# A nanobody against a Streptomyces RidA family protein

The nanobody covers two helical stretches of a Streptomyces RidA family protein and the loops beside them. One stretch presents two arginines, while the other presents an aspartate among small hydrophobic side chains.

Target sequence: MPLDAHGKLVGEGDAVRQARQVVANLEEQLRAVGSGLAHVVATDVYVVSTDPAALSAVWDVVESSGLSTGPHSSTLLGVACLGYTGQLVEITATAVVPEPS

Starting nanobody: EVQLVESGGGLVRAGGSLRLSCAASLRSDSINIALMGWFRQDPGKEREFVAAILTRSGSTSYPDSVKGRFTISKDNARNAVYLQMNNLKPEDTAVYYCAVDAYESYSGDGYDYWGQGTQVTVSS

The two are predicted to dock like this:
């Protein structure tokens, strides 16, 4: 979710800024369980829009991030709404947790 | 640090056009700009998102209120951003602010650096 540490929406009306916040939050969440963006094997991207250009702009944020590292499956969808008021972007990720050596 | 200087504001009749410019000055080569944008604010109201551009890809984002009328563009060599505003309406009257979001402030609560603003007034 594109929320700060206090649960407040970052980037009201600003889908690409929301996308940057979601990627940052994903990286923090993955790190907390001993994983990271490079260990992601599946990514789902949801954008509140019917305009493919808006989807492409959000996708460009993903492409310039650590989520683009390595081969994995990806889905990019336009949706009618998301669950949090003002939320324009959601990114979910499935990752492996590497074994300690 | 980043310093932002806006220009190009002024008075124009409804239906007219203006082009805003914003130049970013970087004091450190460790600051990498990810996103540049424009915001506007009426007195007594919340600041409103107007346009953004990703510096690497050039992809743009707009709210519905300005889509099709406003165009953001960039000059990466100069760290500059422009806003072409066409078919202006009285409701576009506001102070327009340039803003920059840097990669190193990834967990910030919005854009990291802001300009002083430039007034745009659209008369009917």
């Amino acid at each position: 979710m594109p929320l700060d540490a206090h649960g407040k929406l970052v980037g009201e009306g600003d889908a690409v800024r929301q996308a940057r916040q979601v990627v940052a939050n994903l990286e923090e969440q993955l790190r907390a369980v001993g994983s990271g963006l490079a260990h992601v094997v599946a990514t789902d991207v949801y954008v509140v829009s019917t305009d493919p250009a808006a989807l492409s702009a959000v996708w460009d944020v993903v492409e310039s991030s650590g989520l683009s590292t390595g081969p994995h499956s990806s889905t990019l969808l336009g949706v009618a709404c998301l669950g949090y008021t003002g939320q324009l972007v959601e990114i979910t990720a499935t990752a492996v947790v590497p074994e300690p050596s | 640090e980043v310093q932002l200087v806006e220009s190009g504001g002024g008075l124009v009749r409804a239906g007219g056009s203006l082009r805003l410019s914003c130049a970013a000055s970087l004091r450190s080569d460790s600051i990498n700009i990810a996103l540049m944008g424009w915001f506007r604010q009426d007195p007594g109201k919340e600041r409103e998102f107007v346009a953004a551009i990703l510096t690497r890809s050039g992809s743009t984002s707009y709210p519905d209120s300005v889509k099709g009328r406003f165009t953001i563009s960039k000059d990466n060599a100069r760290n500059a951003v422009y806003l072409q505003m066409n078919n202006l309406k009285p409701e576009d009257t506001a102070v327009y602010y340039c803003a920059v979001d840097a990669y190193e402030s990834y967990s910030g609560d919005g854009y990291d650096y802001w300009g002083q603003g430039t007034q745009v007034t659209v008369s009917s």

All structures and binding outcomes here are computed, not measured. Numbering is sequential along each chain rather than following an antibody scheme, and residues belong to the nanobody unless marked as the target's. Each round starts from the best design so far, called the reference.

## Round 1: Leu35 to Glu, Tyr106 to Asp

Leu35 in CDR1 rests against target Val16, Arg17 and Arg20, and Tyr106 in CDR3 against target Arg20 and Ala24. Both become acidic. Predicted verdict: a large loss. No reliable pose emerges, perhaps because charge cannot replace nonpolar packing, even beside arginines.

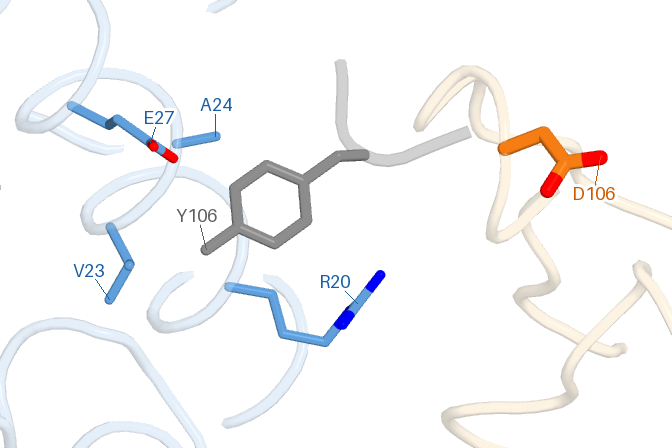
Tyr106 to Asp near target Arg20 and Ala24, with the old side chain gray, the new one orange and target residues blue. Here and below, any dashes link polar atoms that lie close in one sampled model; the text counts only contacts that most of the models share.

## Round 2: Gly108 to Ser, Asp109 to Glu

In CDR3, Gly108 grazes target Val10 and Asp109 grazes target Arg17. The Ser108/Glu109 variant is predicted to gain affinity and becomes the reference. Ser108 brushes target Asp4 and Glu109 has no lasting contact, which leaves the gain unexplained.

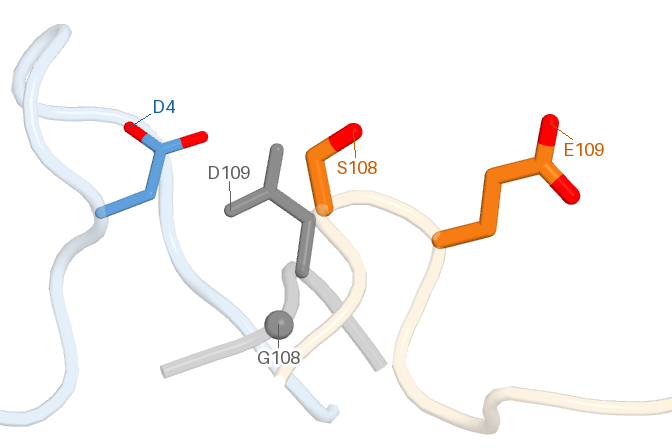
Gly108 to Ser and Asp109 to Glu, with target Asp4.

## Round 3: Tyr106 to Phe, Ser107 to Phe

Tyr106 lies against target Arg20 and Ala24, while Ser107 skims target Val10 and Arg17. Modelled binding by the double phenylalanine variant trails the reference by far. Phe106 keeps target Ala24 but loses target Arg20. That may outweigh new contacts from Phe107 to target Glu28 and from Ser108 to target Arg17.

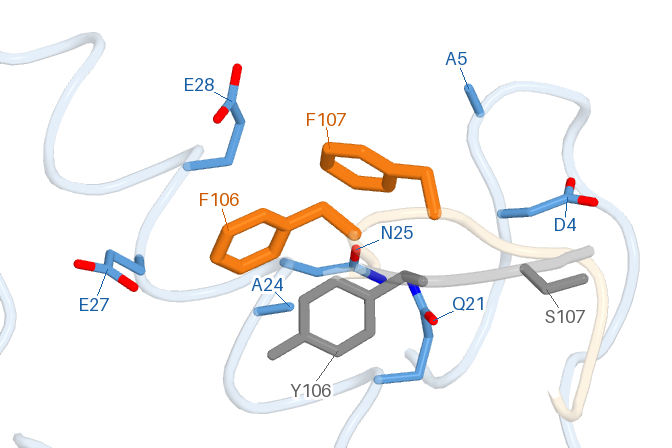
Tyr106 and Ser107 to Phe, with target Ala24 and Glu28.

## Round 4: Leu54 to Lys, Ser57 to Pro, Asp101 to Tyr

In CDR2, Leu54 sits on target Asp60 and Val61, and Ser57 hydrogen-bonds to that aspartate. Asp101 in CDR3 forms salt bridges with target Arg17 and Arg20. Modelling the three replacements suggests much poorer binding. No dependable complex results, plausibly because the serine hydroxyl, the bridging charge and a hydrophobic contact go together.

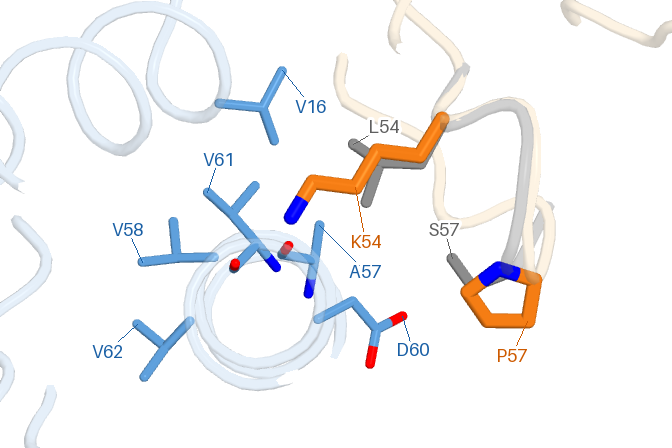
Leu54 to Lys and Ser57 to Pro, with target Asp60 and Val61.

## Round 5: Ala34 to Asn, Leu54 to Phe

Ala34 in CDR1 contacts target Arg20, and Leu54 contacts target Asp60 and Val61. With Asn34 and Phe54, the nanobody is expected to bind far more poorly than the reference. Its placement is uncertain, and either larger side chain may crowd the helices.

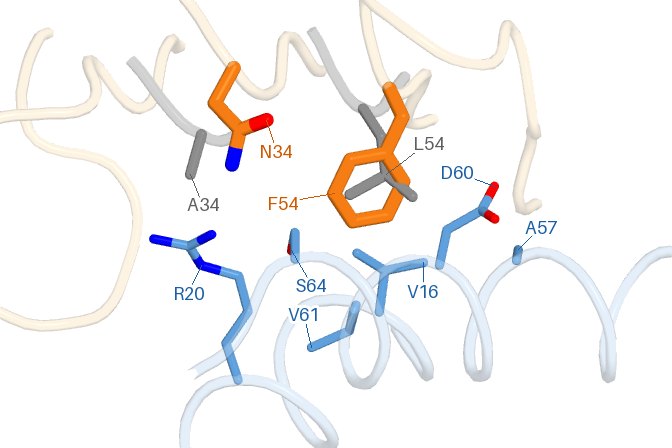
Ala34 to Asn and Leu54 to Phe, with target Arg20, Asp60 and Val61.

## Round 6: Leu54 to Val, Ser61 to Pro

Leu54 leans on target Asp60 and Val61, and Ser61 in CDR2 on target Val16. The Val54/Pro61 pair greatly underperforms the reference in prediction. No clear pose is found. Valine may be too short, or proline may distort the backbone.

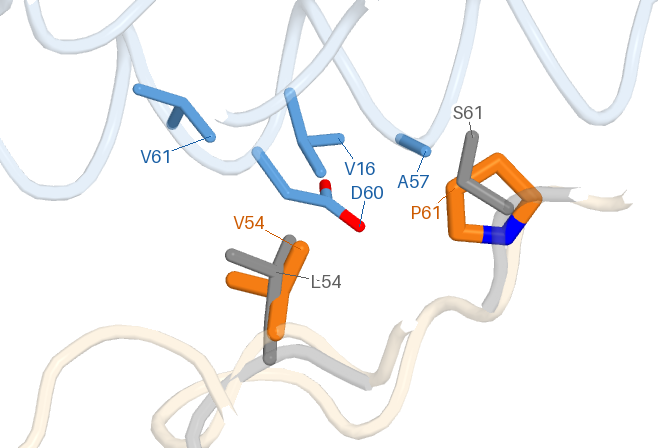
Leu54 to Val and Ser61 to Pro, with target Val16, Asp60 and Val61.

## Round 7: Leu35 to Ile, Ala102 to Ile

Leu35 touches target Val16, Arg17 and Arg20, and Ala102 in CDR3 makes a backbone hydrogen bond with target Arg20. Both become isoleucine. Predicted verdict: a gain, and both are carried forward. Their contacts persist, while Leu54 now reaches target Val16 and Ser108 settles against target Asp4. The β-branched side chains may steady the loops.

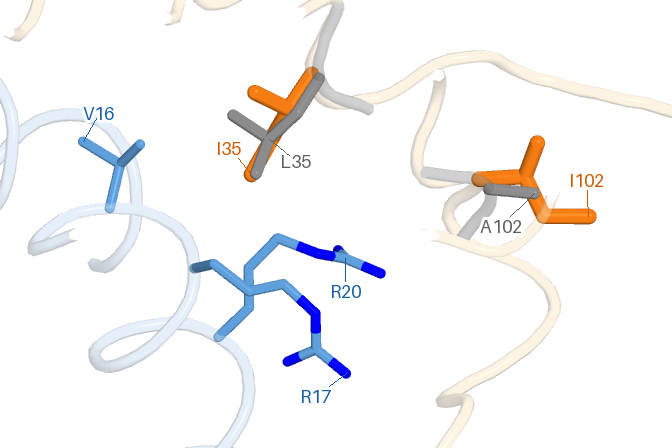
Leu35 and Ala102 to Ile, with target Val16, Arg17 and Arg20.

## Round 8: Ser57 to Lys, Tyr106 to Glu, Tyr111 to Glu

Ser57 hydrogen-bonds to target Asp60, and Tyr106 covers target Arg20 and Ala24. Tyr111 in CDR3 hydrogen-bonds to target Asp14 and lies along target Arg17. The triple variant is expected to lose much affinity. It cannot be placed reliably, possibly because two aromatic rings are gone and Glu111 would face an aspartate.

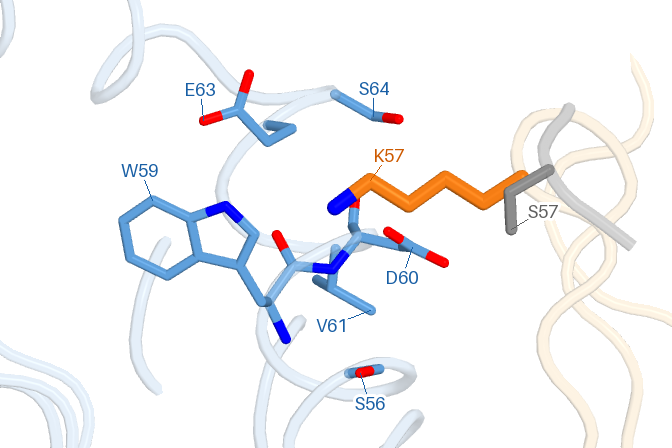
Ser57 to Lys, with target Asp60.

## Round 9: Ser59 to Thr, Tyr103 to Trp

Ser59 in CDR2 touches target Ala57 and hydrogen-bonds to target Asp60. Tyr103 in CDR3 skims target Arg20 and Ser64. Computed binding by the Thr59/Trp103 variant falls far behind the reference. Thr59 keeps the serine's contacts, and Trp103 gains packing with target Ser64 and a backbone hydrogen bond with target Arg20. Leu54 loses target Val16, but that hardly explains so large a drop.

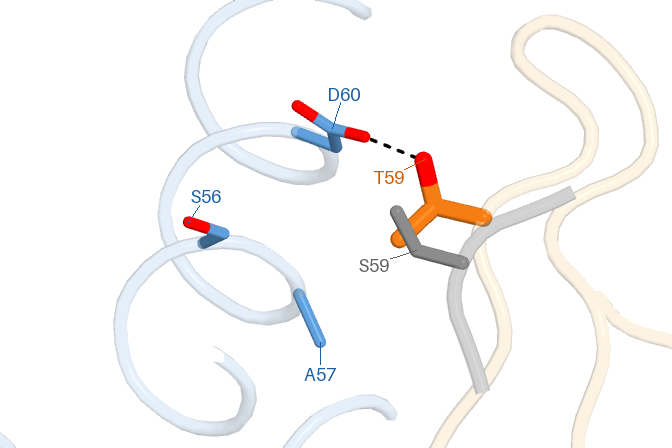
Ser59 to Thr, with target Ala57 and Asp60.

## Round 10: Arg56 to Pro, Tyr106 to Met, Ser107 to Leu

Arg56 in CDR2 grazes target Ser64, Tyr106 covers target Arg20 and Ala24, and Ser107 now has a backbone hydrogen bond with target Arg17. Modelling these replacements suggests poorer binding. Pro56 and Leu107 hold no contacts, and Met106 only brushes target Ala24 and Glu27, so CDR3 probably grips the arginines less well.

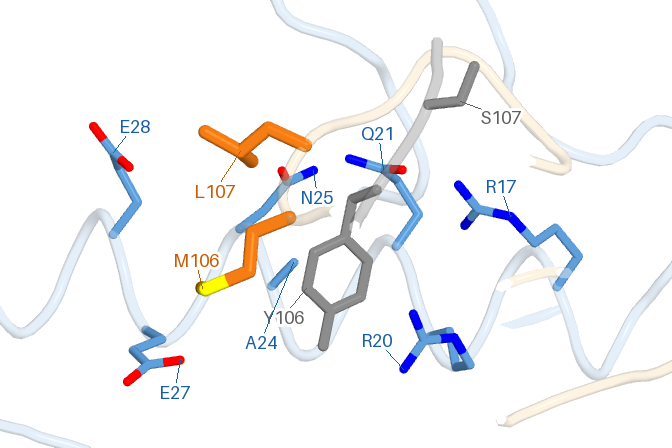
Tyr106 to Met and Ser107 to Leu, with target Arg17, Arg20 and Ala24.

## Round 11: Ser59 to Tyr, Tyr106 to Ser, Gly110 to Leu

Ser59 contacts target Ala57 and Asp60, and Tyr106 target Arg20 and Ala24. Gly110 in CDR3 makes a backbone hydrogen bond with target Arg17. With all three replaced, the prediction is a far poorer binder. The pose is unresolved, perhaps because bulk enters two tight positions while a packing ring disappears.

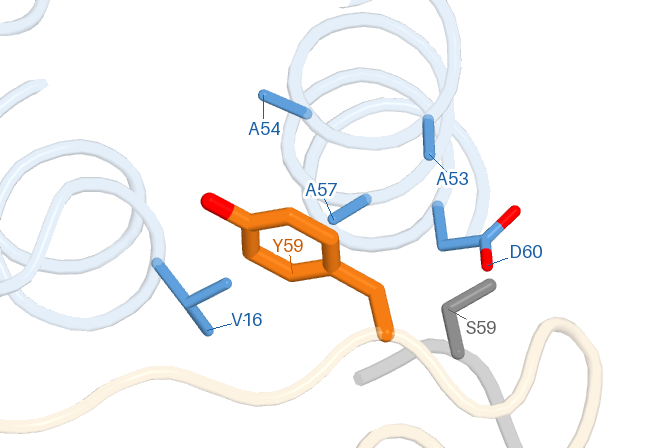
Ser59 to Tyr, with target Ala57 and Asp60.

## Round 12: Ala34 to Ile, Ser108 to Leu

Ala34 sits against target Arg20, and Ser108 against target Asp4. The Ile34/Leu108 pair is computed to underperform the reference by a wide margin. Both larger residues merely graze those partners, suggesting that small side chains fit better.

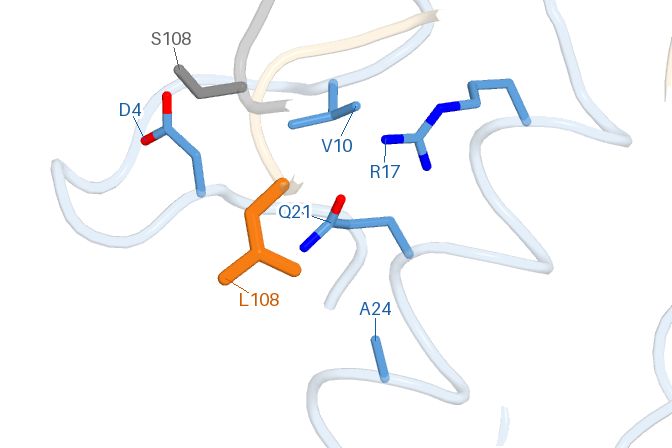
Ser108 to Leu, with target Asp4.

## Round 13: Tyr103 to Gln, Gly110 to Gln

Tyr103 lightly touches target Arg20 and Ser64, and Gly110 has its backbone bond with target Arg17. Both become glutamine. Predicted verdict: a large loss. No trustworthy pose results. The loop may need glycine's flexibility, or the tyrosine's internal support.

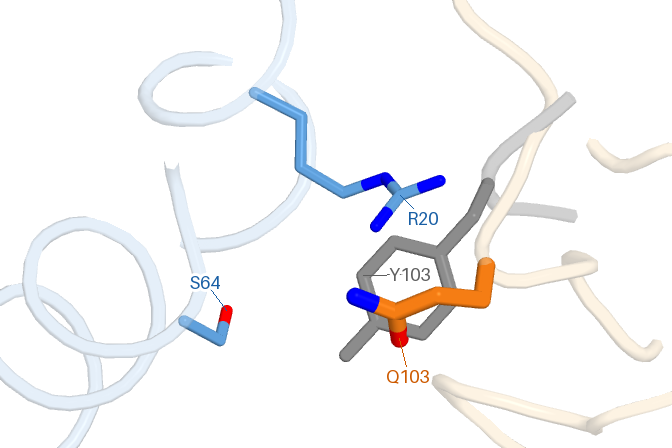
Tyr103 to Gln, with target Arg20 and Ser64.

## Round 14: Ile35 to Asn, Asp101 to Asn

Ile35 contacts target Val16, Arg17 and Arg20, and Asp101 pairs with both arginines. The double asparagine variant is predicted to lose affinity sharply. It finds no convincing placement, probably because asparagine supplies neither isoleucine's hydrophobic surface nor aspartate's charge.

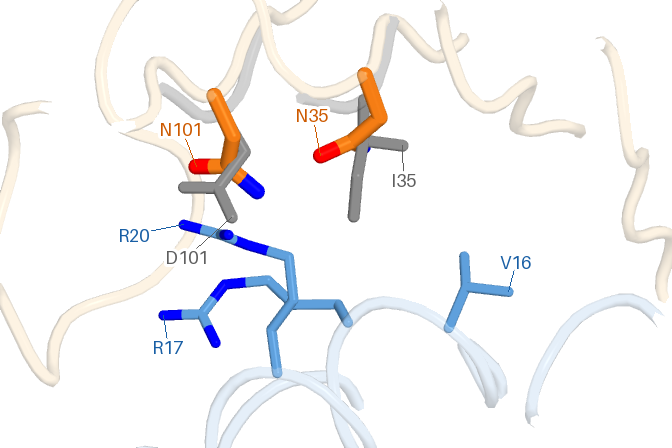
Ile35 and Asp101 to Asn, with target Val16, Arg17 and Arg20.

## Round 15: Asn32 to Arg, Ser61 to Tyr, Glu104 to Asp

Asn32 in CDR1 and Glu104 in CDR3 have no stable target contact, and Ser61 now only grazes target Val16. Predicted binding by this variant surpasses the reference, and all three replacements are kept. Tyr61 spreads over target Asp14, Ala15 and Ala54, and Leu54 gains target Ala57. Arg32 stays free and Asp104 brushes target Arg20. The ring's added packing may help, though no variant isolates it.

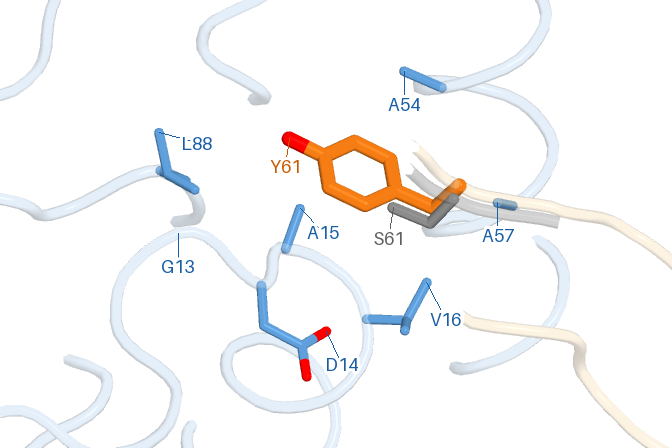
Ser61 to Tyr, with target Asp14, Ala15 and Ala54.

## Round 16: Tyr106 to Asp, Ser107 to Arg, Gly110 to Glu

Tyr106 rests on target Arg20 and Ala24, while Ser107 and Gly110 make backbone hydrogen bonds with target Arg17. The charged set underperforms the reference in prediction. Asp106 and Arg107 hold no contacts, and Glu110 only skims target Arg17, although Ser108 gains a backbone bond there. Ala34 loses target Arg20 and Leu54 loses target Val16, suggesting that the disturbance spreads beyond CDR3.

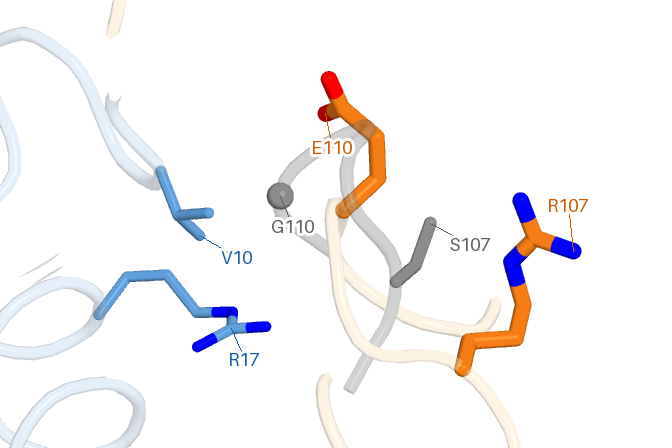
Ser107 to Arg and Gly110 to Glu, with target Val10 and Arg17.

## The resulting design

The best design combines the replacements of rounds 2, 7 and 15. It is predicted to bind far better than the start, with a confidently modelled interface.

Final nanobody: EVQLVESGGGLVRAGGSLRLSCAASLRSDSIRIAIMGWFRQDPGKEREFVAAILTRSGSTYYPDSVKGRFTISKDNARNAVYLQMNNLKPEDTAVYYCAVDIYDSYSSEGYDYWGQGTQVTVSS

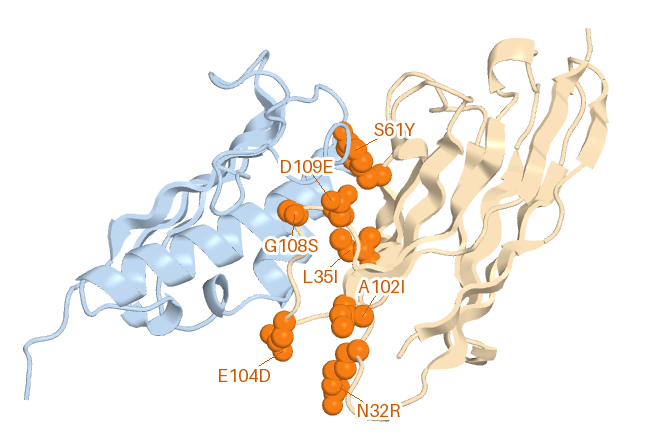
The final complex, with the target pale blue, the nanobody pale orange and side chains that differ from the start as orange spheres.

## What this target wants from a binder

Around target Arg17 and Arg20, the predictions favor an acidic Asp101 supported by nonpolar packing from a small Ala34, an aliphatic Ile35 and tyrosines at 106 and 111. Ile102, Ser107 and Gly110 add backbone hydrogen bonds, and a small Ser108 meets target Asp4.

At the other helix, they favor leucine at 54 and serines at 57 and 59 that hydrogen-bond to target Asp60. An aromatic residue at 61 extends the covered surface. Framework Phe49, on target Gly13 and Asp14, and Lys67, paired with target Asp51, also take part but are never varied.

The predictions disfavor trading packing residues for charges, neutralizing Asp101, putting proline in CDR2, and adding bulk at 34, 59, 107 or 110. Because every round combines replacements, these preferences for single positions remain inferences.